The target is 4a-hydroxytetrahydrobiopterin dehydratase from an unclassified Rhodobacter: MSDQSFSSTICEACTIGAPSATPDELERFLALHSDWKLQAADDYRFLTRAYRFKNYAQALVFTNQVSAIAEAENHHPEITLAYGKATVQWWSHKIKNIHLSDLVFAARTDDIYQTLTIPKV

The starting design is a 65-residue minibinder: GQKIKIEPEGADPEELKAALKELIEQNPKLKENFQEEFKLLLKKADKEHAKAIKEVAKEFGIDLD

Here is the predicted structure of the unmutated complex.
């Protein structure tokens, strides 16, 4: 169970006053998902990753699939759609920081990308 | 909620038009988000991309004024 990926983890929704992800959780996540970066804005922290695609249409398919999982769980990223690129940011507005659910959804975002760009036939 | 931002660079006008249509169709709850994004896009778009953005706005009833 300790070897289970973040993407398969079930976690509760973030509430006001929920704890931020611990330094150990963040370090472990970033070691496993090394293309994600932890960044800070003026009054919050967030995870960010840019994903590359062949063209606008492929970035759009990815964007819509990330949007669909976000809507299904009522956990909302910021997505920037560009030609051949999609940038995804995960953070929890209620705590202005990263919650365990943000790590889970960032890992699920990676899974979507792998499915779309490295299909297994 | 959820925010989808749009950068038009590199897409030709028809690619952009198709993408905007699909984004709205797949994300009907984000109509206010798309209204704000279209206004931002128009500030920076060249004439061909601006035409594409305005055609989508008209088709989906997005107010740009």

The site combines an exposed target strand, E78 to A82, with a helical face bearing Y56, L60, T63, N64, S67 and E71. Binder residues K3, K5 and E7 pair with the strand through backbone hydrogen bonds, while the binder's first helix and the following loop lie against the helical face. All structures and binding effects described here come from computation, not from experiment.

## Mutant 1: G1H/K5E

G1H/K5E is predicted to diminish binding and is dropped. Binder position 1 only grazes target H76 either way. At position 5, glutamate keeps the backbone pairing and adds a hydrogen bond to target T80, but loses the salt bridge to E78. Repulsion between the two acids may contribute.

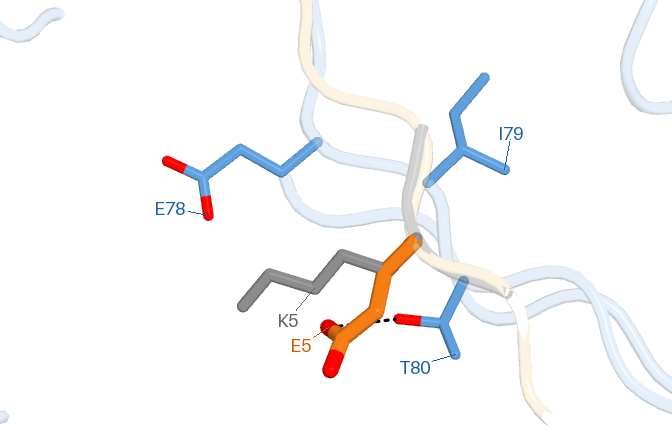
K5E beside target E78, I79 and T80, with the old side chain gray, the new one orange and target residues blue. Only one of the repeated predictions is pictured each time, with dashes for its possible hydrogen bonds; the text counts only contacts that most of the models share.

## Mutant 2: G10P/A19P

With G10P/A19P, predicted affinity decreases sharply from the start, and the binder cannot be placed reliably. Binder A19 normally rests against target Y56, while G10 skims Y83. Proline could disrupt the helix at 19 or restrict the loop at 10.

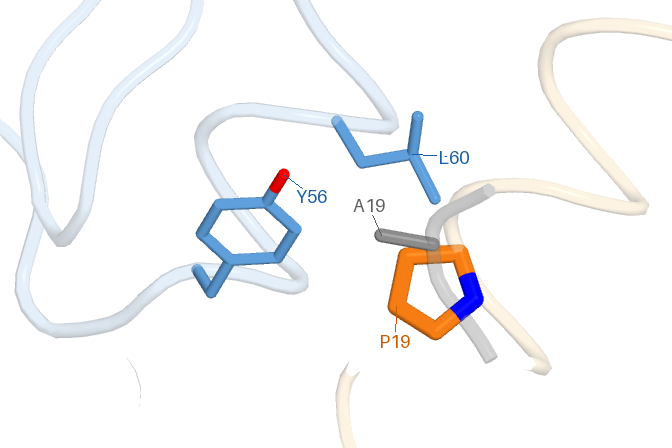
A19P with target Y56 and L60.

## Mutant 3: E9G/Q26A

E9G/Q26A leaves predicted binding about level, so the starting design stays. Binder position 9 remains at the fringe of target Y83, and alanine at 26 meets target N64 as glutamine does. Neither long side chain appears essential.

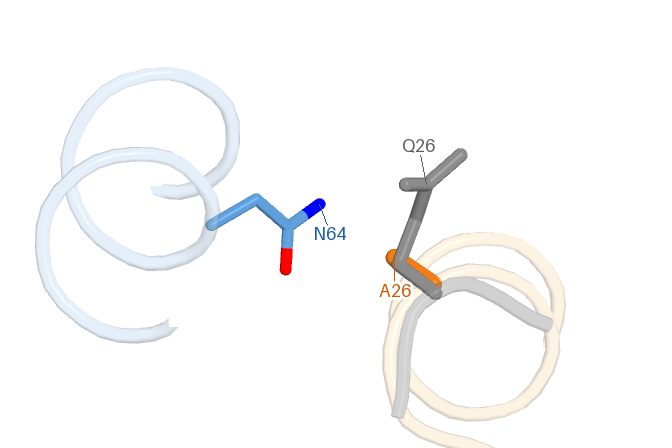
Q26A next to target N64.

## Mutant 4: Q2M/A19T

Q2M/A19T is predicted to boost binding and becomes the best design so far. Methionine gives up a hydrogen bond to target S67 but still lies against S67, H76 and P77. Threonine reaches target L60 as well as Y56, and binder E15 gains contact with target Y56 and Y83. Better coverage of nonpolar surface may explain the gain, though neither substitution is tested alone.

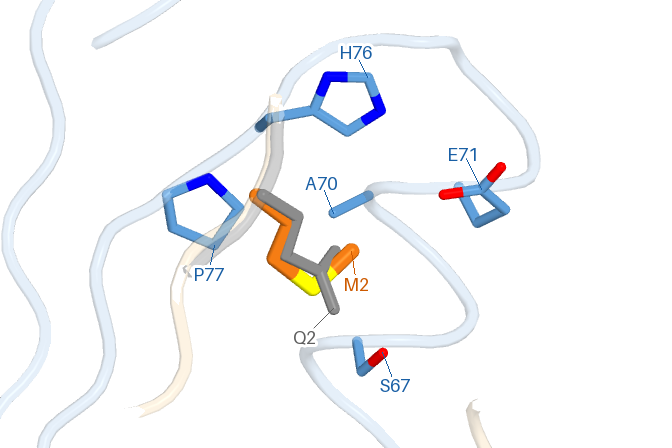
Q2M among target S67, A70, E71, H76 and P77.

## Mutant 5: G1S/Q26A

Adding G1S/Q26A comes out ahead in the prediction, and both substitutions are carried forward. Serine brushes target H93 as well as H76, alanine retains contact with target N64, and binder M2 now reaches target E71. Since Q26A also appears in a neutral pair, the benefit may arise at the binder's N-terminus, but that is uncertain.

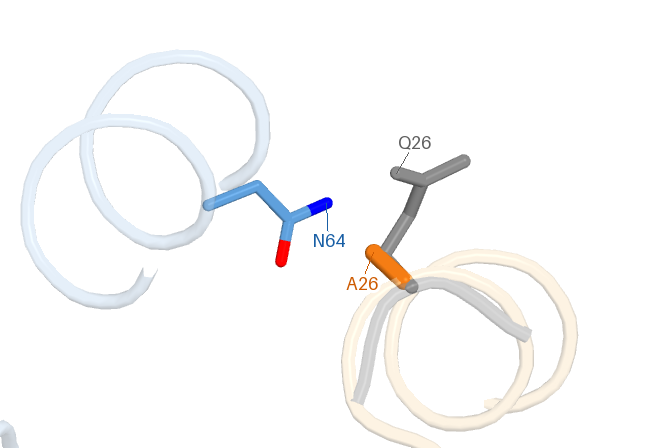
Q26A and target N64.

## Mutant 6: I6L/A11L

Predicted affinity hardly moves with I6L/A11L, which is not kept. Binder position 6 stays marginal to target Y56 and L81. Leucine at 11 touches Y56 as alanine does, while binder E15 loses its contact with that ring, so the extra bulk seems to bring no net benefit.

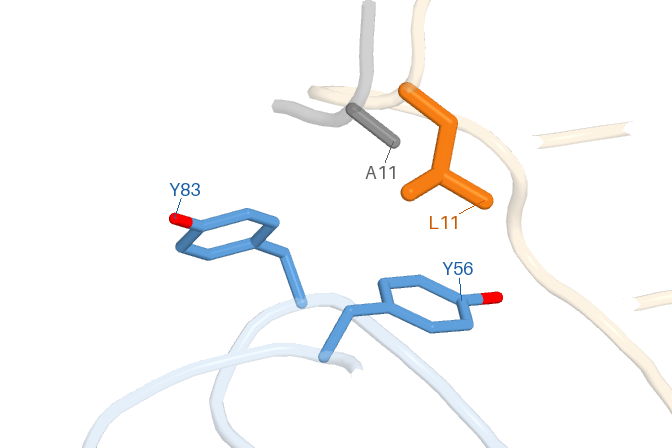
A11L with target Y56 and Y83.

## Mutant 7: E7L/N27L

E7L/N27L comes out far behind the best design so far in the prediction. Leucine at 7 preserves the backbone hydrogen bonds and the contacts with target T80 and A82. Leucine at 27, however, cannot make asparagine's hydrogen bonds to target N64 and S67. Binder I4, A26 and K29 also lose their respective interactions with target T63, N64 and E71. This points to N27L as the likelier cause.

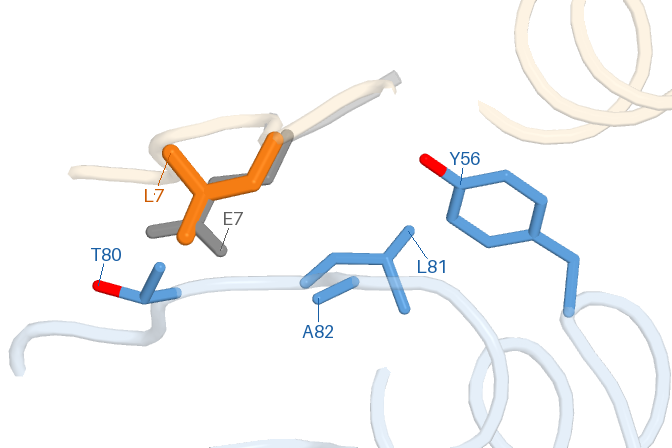
E7L beside target Y56, T80, L81 and A82.

## Mutant 8: E15Y

E15Y decreases predicted affinity and is set aside. Tyrosine still meets target Y56 and Y83 and adds a hydrogen bond to the backbone of A57, but binder L23 loses contact with target L81. A new bond may not repay disturbed hydrophobic packing elsewhere.

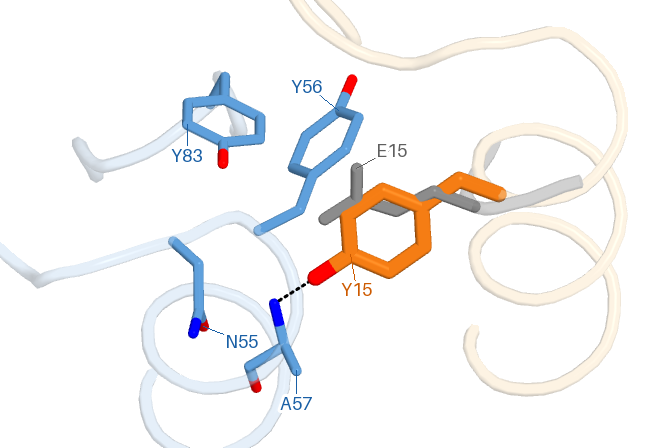
E15Y with target N55, Y56, A57 and Y83.

## Mutant 9: I4S

I4S is predicted to diminish binding severely, leaving no dependable model of the complex. Binder I4 sits in the pairing strand, against target T63. Isoleucine is hydrophobic and favors strands, so small, polar serine probably undermines both the packing and the strand itself.

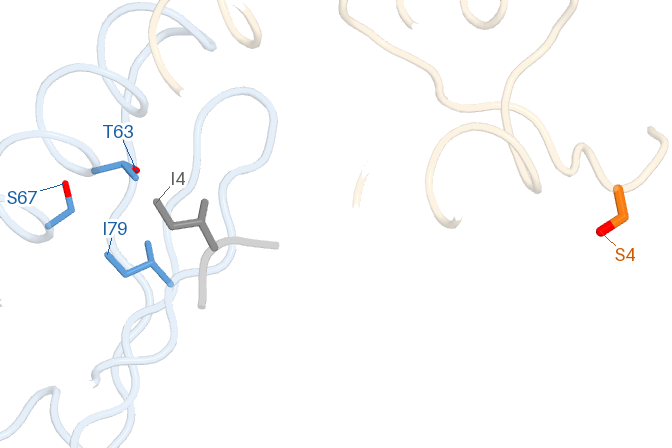
I4S laid onto the earlier design's pose, with target T63, S67 and I79.

## Mutant 10: A26K

A26K makes no appreciable difference to predicted binding, so alanine stays. Lysine maintains the contact with target N64, and binder E22 gains a hydrogen bond to that residue. Position 26 seems to tolerate quite different side chains.

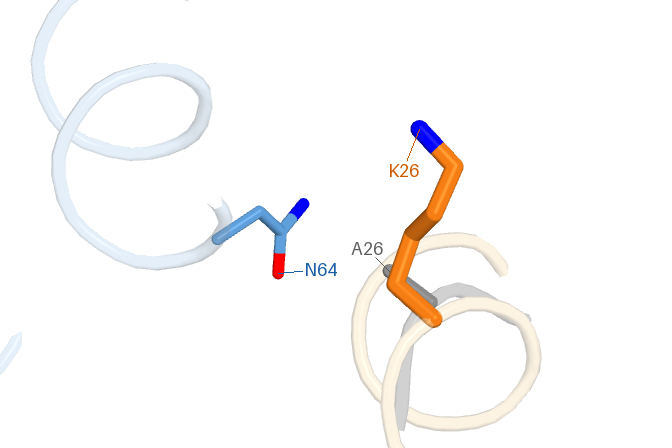
A26K beside target N64.

## Mutant 11: K5A

K5A comes out about even in the prediction and is not adopted. The salt bridge to target E78 disappears, while the backbone bonds to I79 and L81 and the contact with T80 survive. The bridge therefore looks dispensable, and its loss alone is unlikely to explain mutant 1.

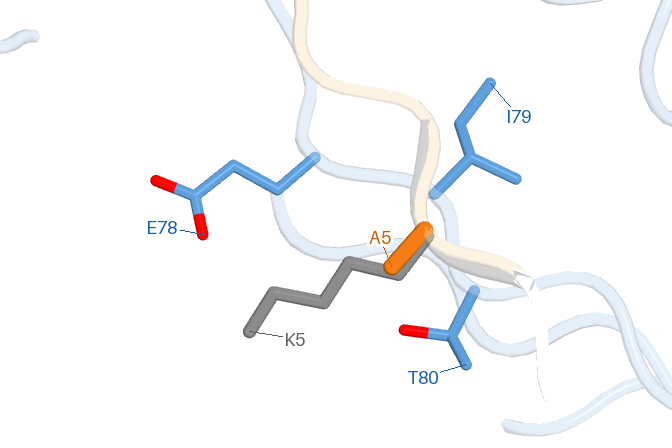
K5A with target E78, I79 and T80.

## Mutant 12: M2H/K5T

Predicted affinity decreases with M2H/K5T, and neither substitution is kept. Histidine forms a hydrogen bond to target S67 but lacks methionine's contacts with A70 and E71. Threonine keeps the strand pairing without the bridge to target E78. Because K5A tolerates that same loss, M2H is the more plausible cause.

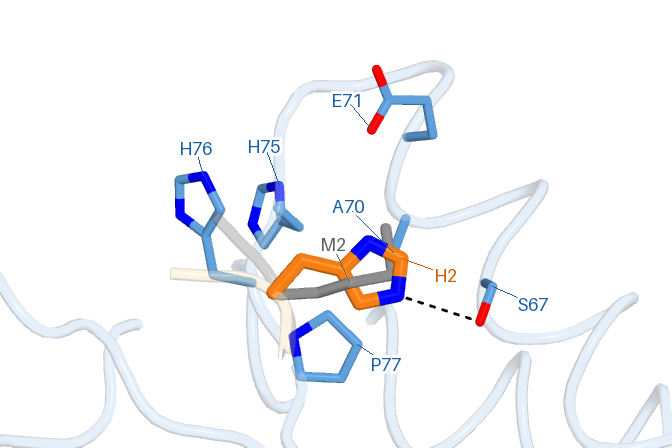
M2H among target S67, A70, E71, H75, H76 and P77.

## Mutant 13: G10V/L23Y

G10V/L23Y falls far behind the best design so far in the prediction, with no trustworthy bound arrangement. Binder L23 normally nestles against target L60 and L81, where a larger ring with a polar hydroxyl may not fit. Valine could also strain the binder loop at position 10.

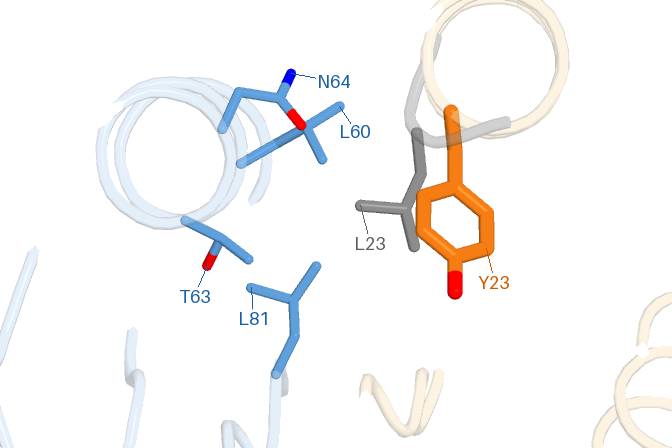
L23Y with target L60, T63, N64 and L81.

## Mutant 14: I6V/G10L

I6V/G10L is predicted to diminish binding and is discarded. Valine loses a faint contact with target Y56, while leucine makes fuller contact with target Y83. These changes do not clearly explain the result. Every mutant replacing binder G10 fares worse, suggesting that the loop favors glycine, but each carries a second substitution.

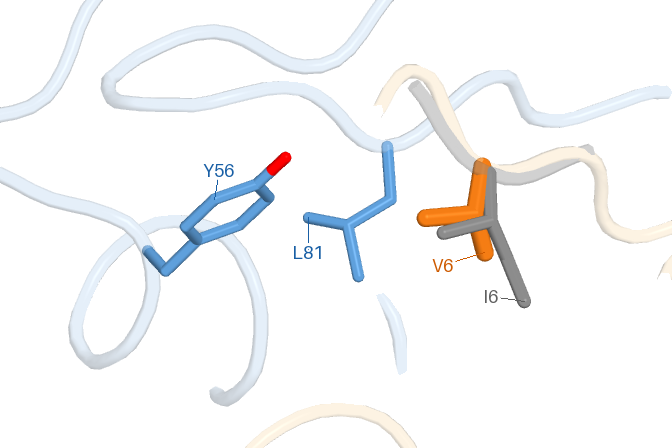
I6V near target Y56 and L81.

## Mutant 15: L23F

With L23F, predicted affinity decreases steeply, so leucine stays. Phenylalanine keeps the contacts with target L60 and L81 and reaches T63, which binder I4 no longer touches. Binder M2 also shifts from target A70 and E71 toward I79. The ring apparently crowds its neighbors, an inference that fits the tyrosine variant too.

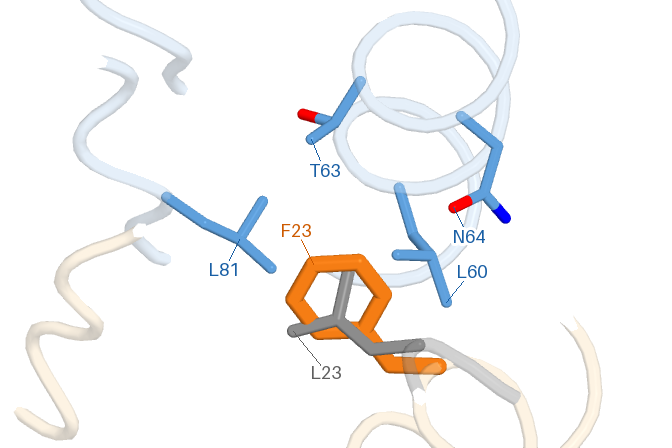
L23F among target L60, T63, N64 and L81.

## Mutant 16: P8M

P8M is predicted to boost binding and is carried forward. Methionine, like proline, only grazes target Y56, and binder E15 loses its contact with that residue. The contacts do not explain the gain, although removing proline might relax the loop after the pairing strand.

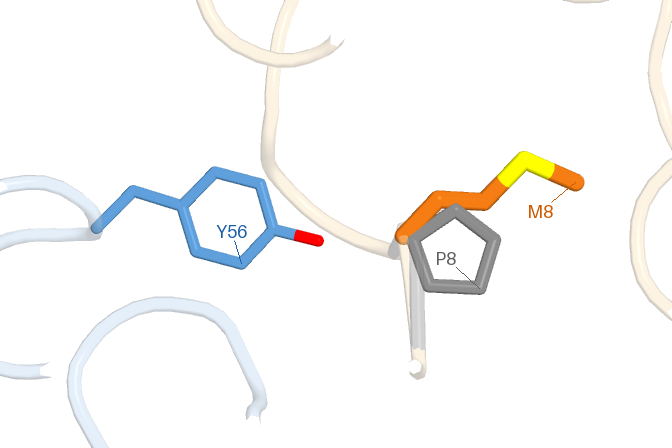
P8M near target Y56.

## What the predictions favor

The best design overall carries G1S/Q2M/P8M/A19T/Q26A and comes out far ahead of the start in the prediction, with a confidently modelled interface.

Its sequence is: SMKIKIEMEGADPEELKATLKELIEANPKLKENFQEEFKLLLKKADKEHAKAIKEVAKEFGIDLD

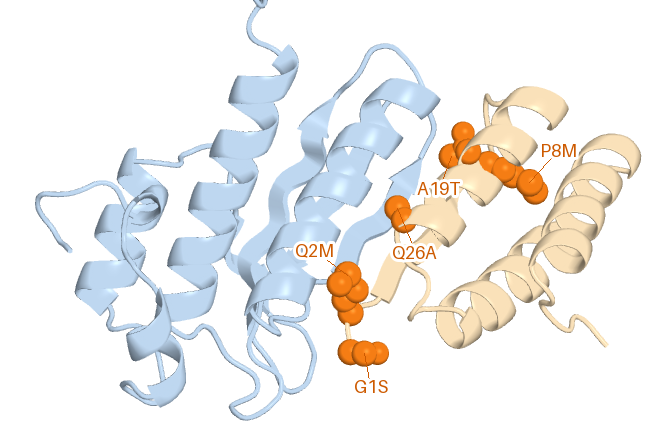
The final complex, with the target pale blue, the binder pale orange and side chains that differ from the start as orange spheres.

The predictions favor a binder strand whose backbone at positions 3, 5 and 7 pairs with target P77, I79 and L81, with hydrophobic I4 set against target T63. Lysine and alanine both serve at binder position 5, whereas an acid near target E78 looks risky. At binder position 2, methionine's flexible, nonpolar reach across target S67, A70, E71 and P77 appears preferable to a hydrogen bond.

Along the helical face, binder A11, L16 and T19 cover target Y56, and binder L23 fits against target L60 and L81. The polar end pairs binder N27 with target N64 and S67 through hydrogen bonds, and binder K29 with target E71 through a salt bridge. Binder position 26 is permissive, and methionine is favored over proline at 8.

The clearest things to avoid in the binder are a small polar residue at 4 and an aromatic ring at 23. Paired substitutions also argue, less directly, against a nonpolar residue at 27, proline at 19 and replacing G10. For this target, added contacts do not raise predicted affinity when they disturb the packing of binder I4 and L23.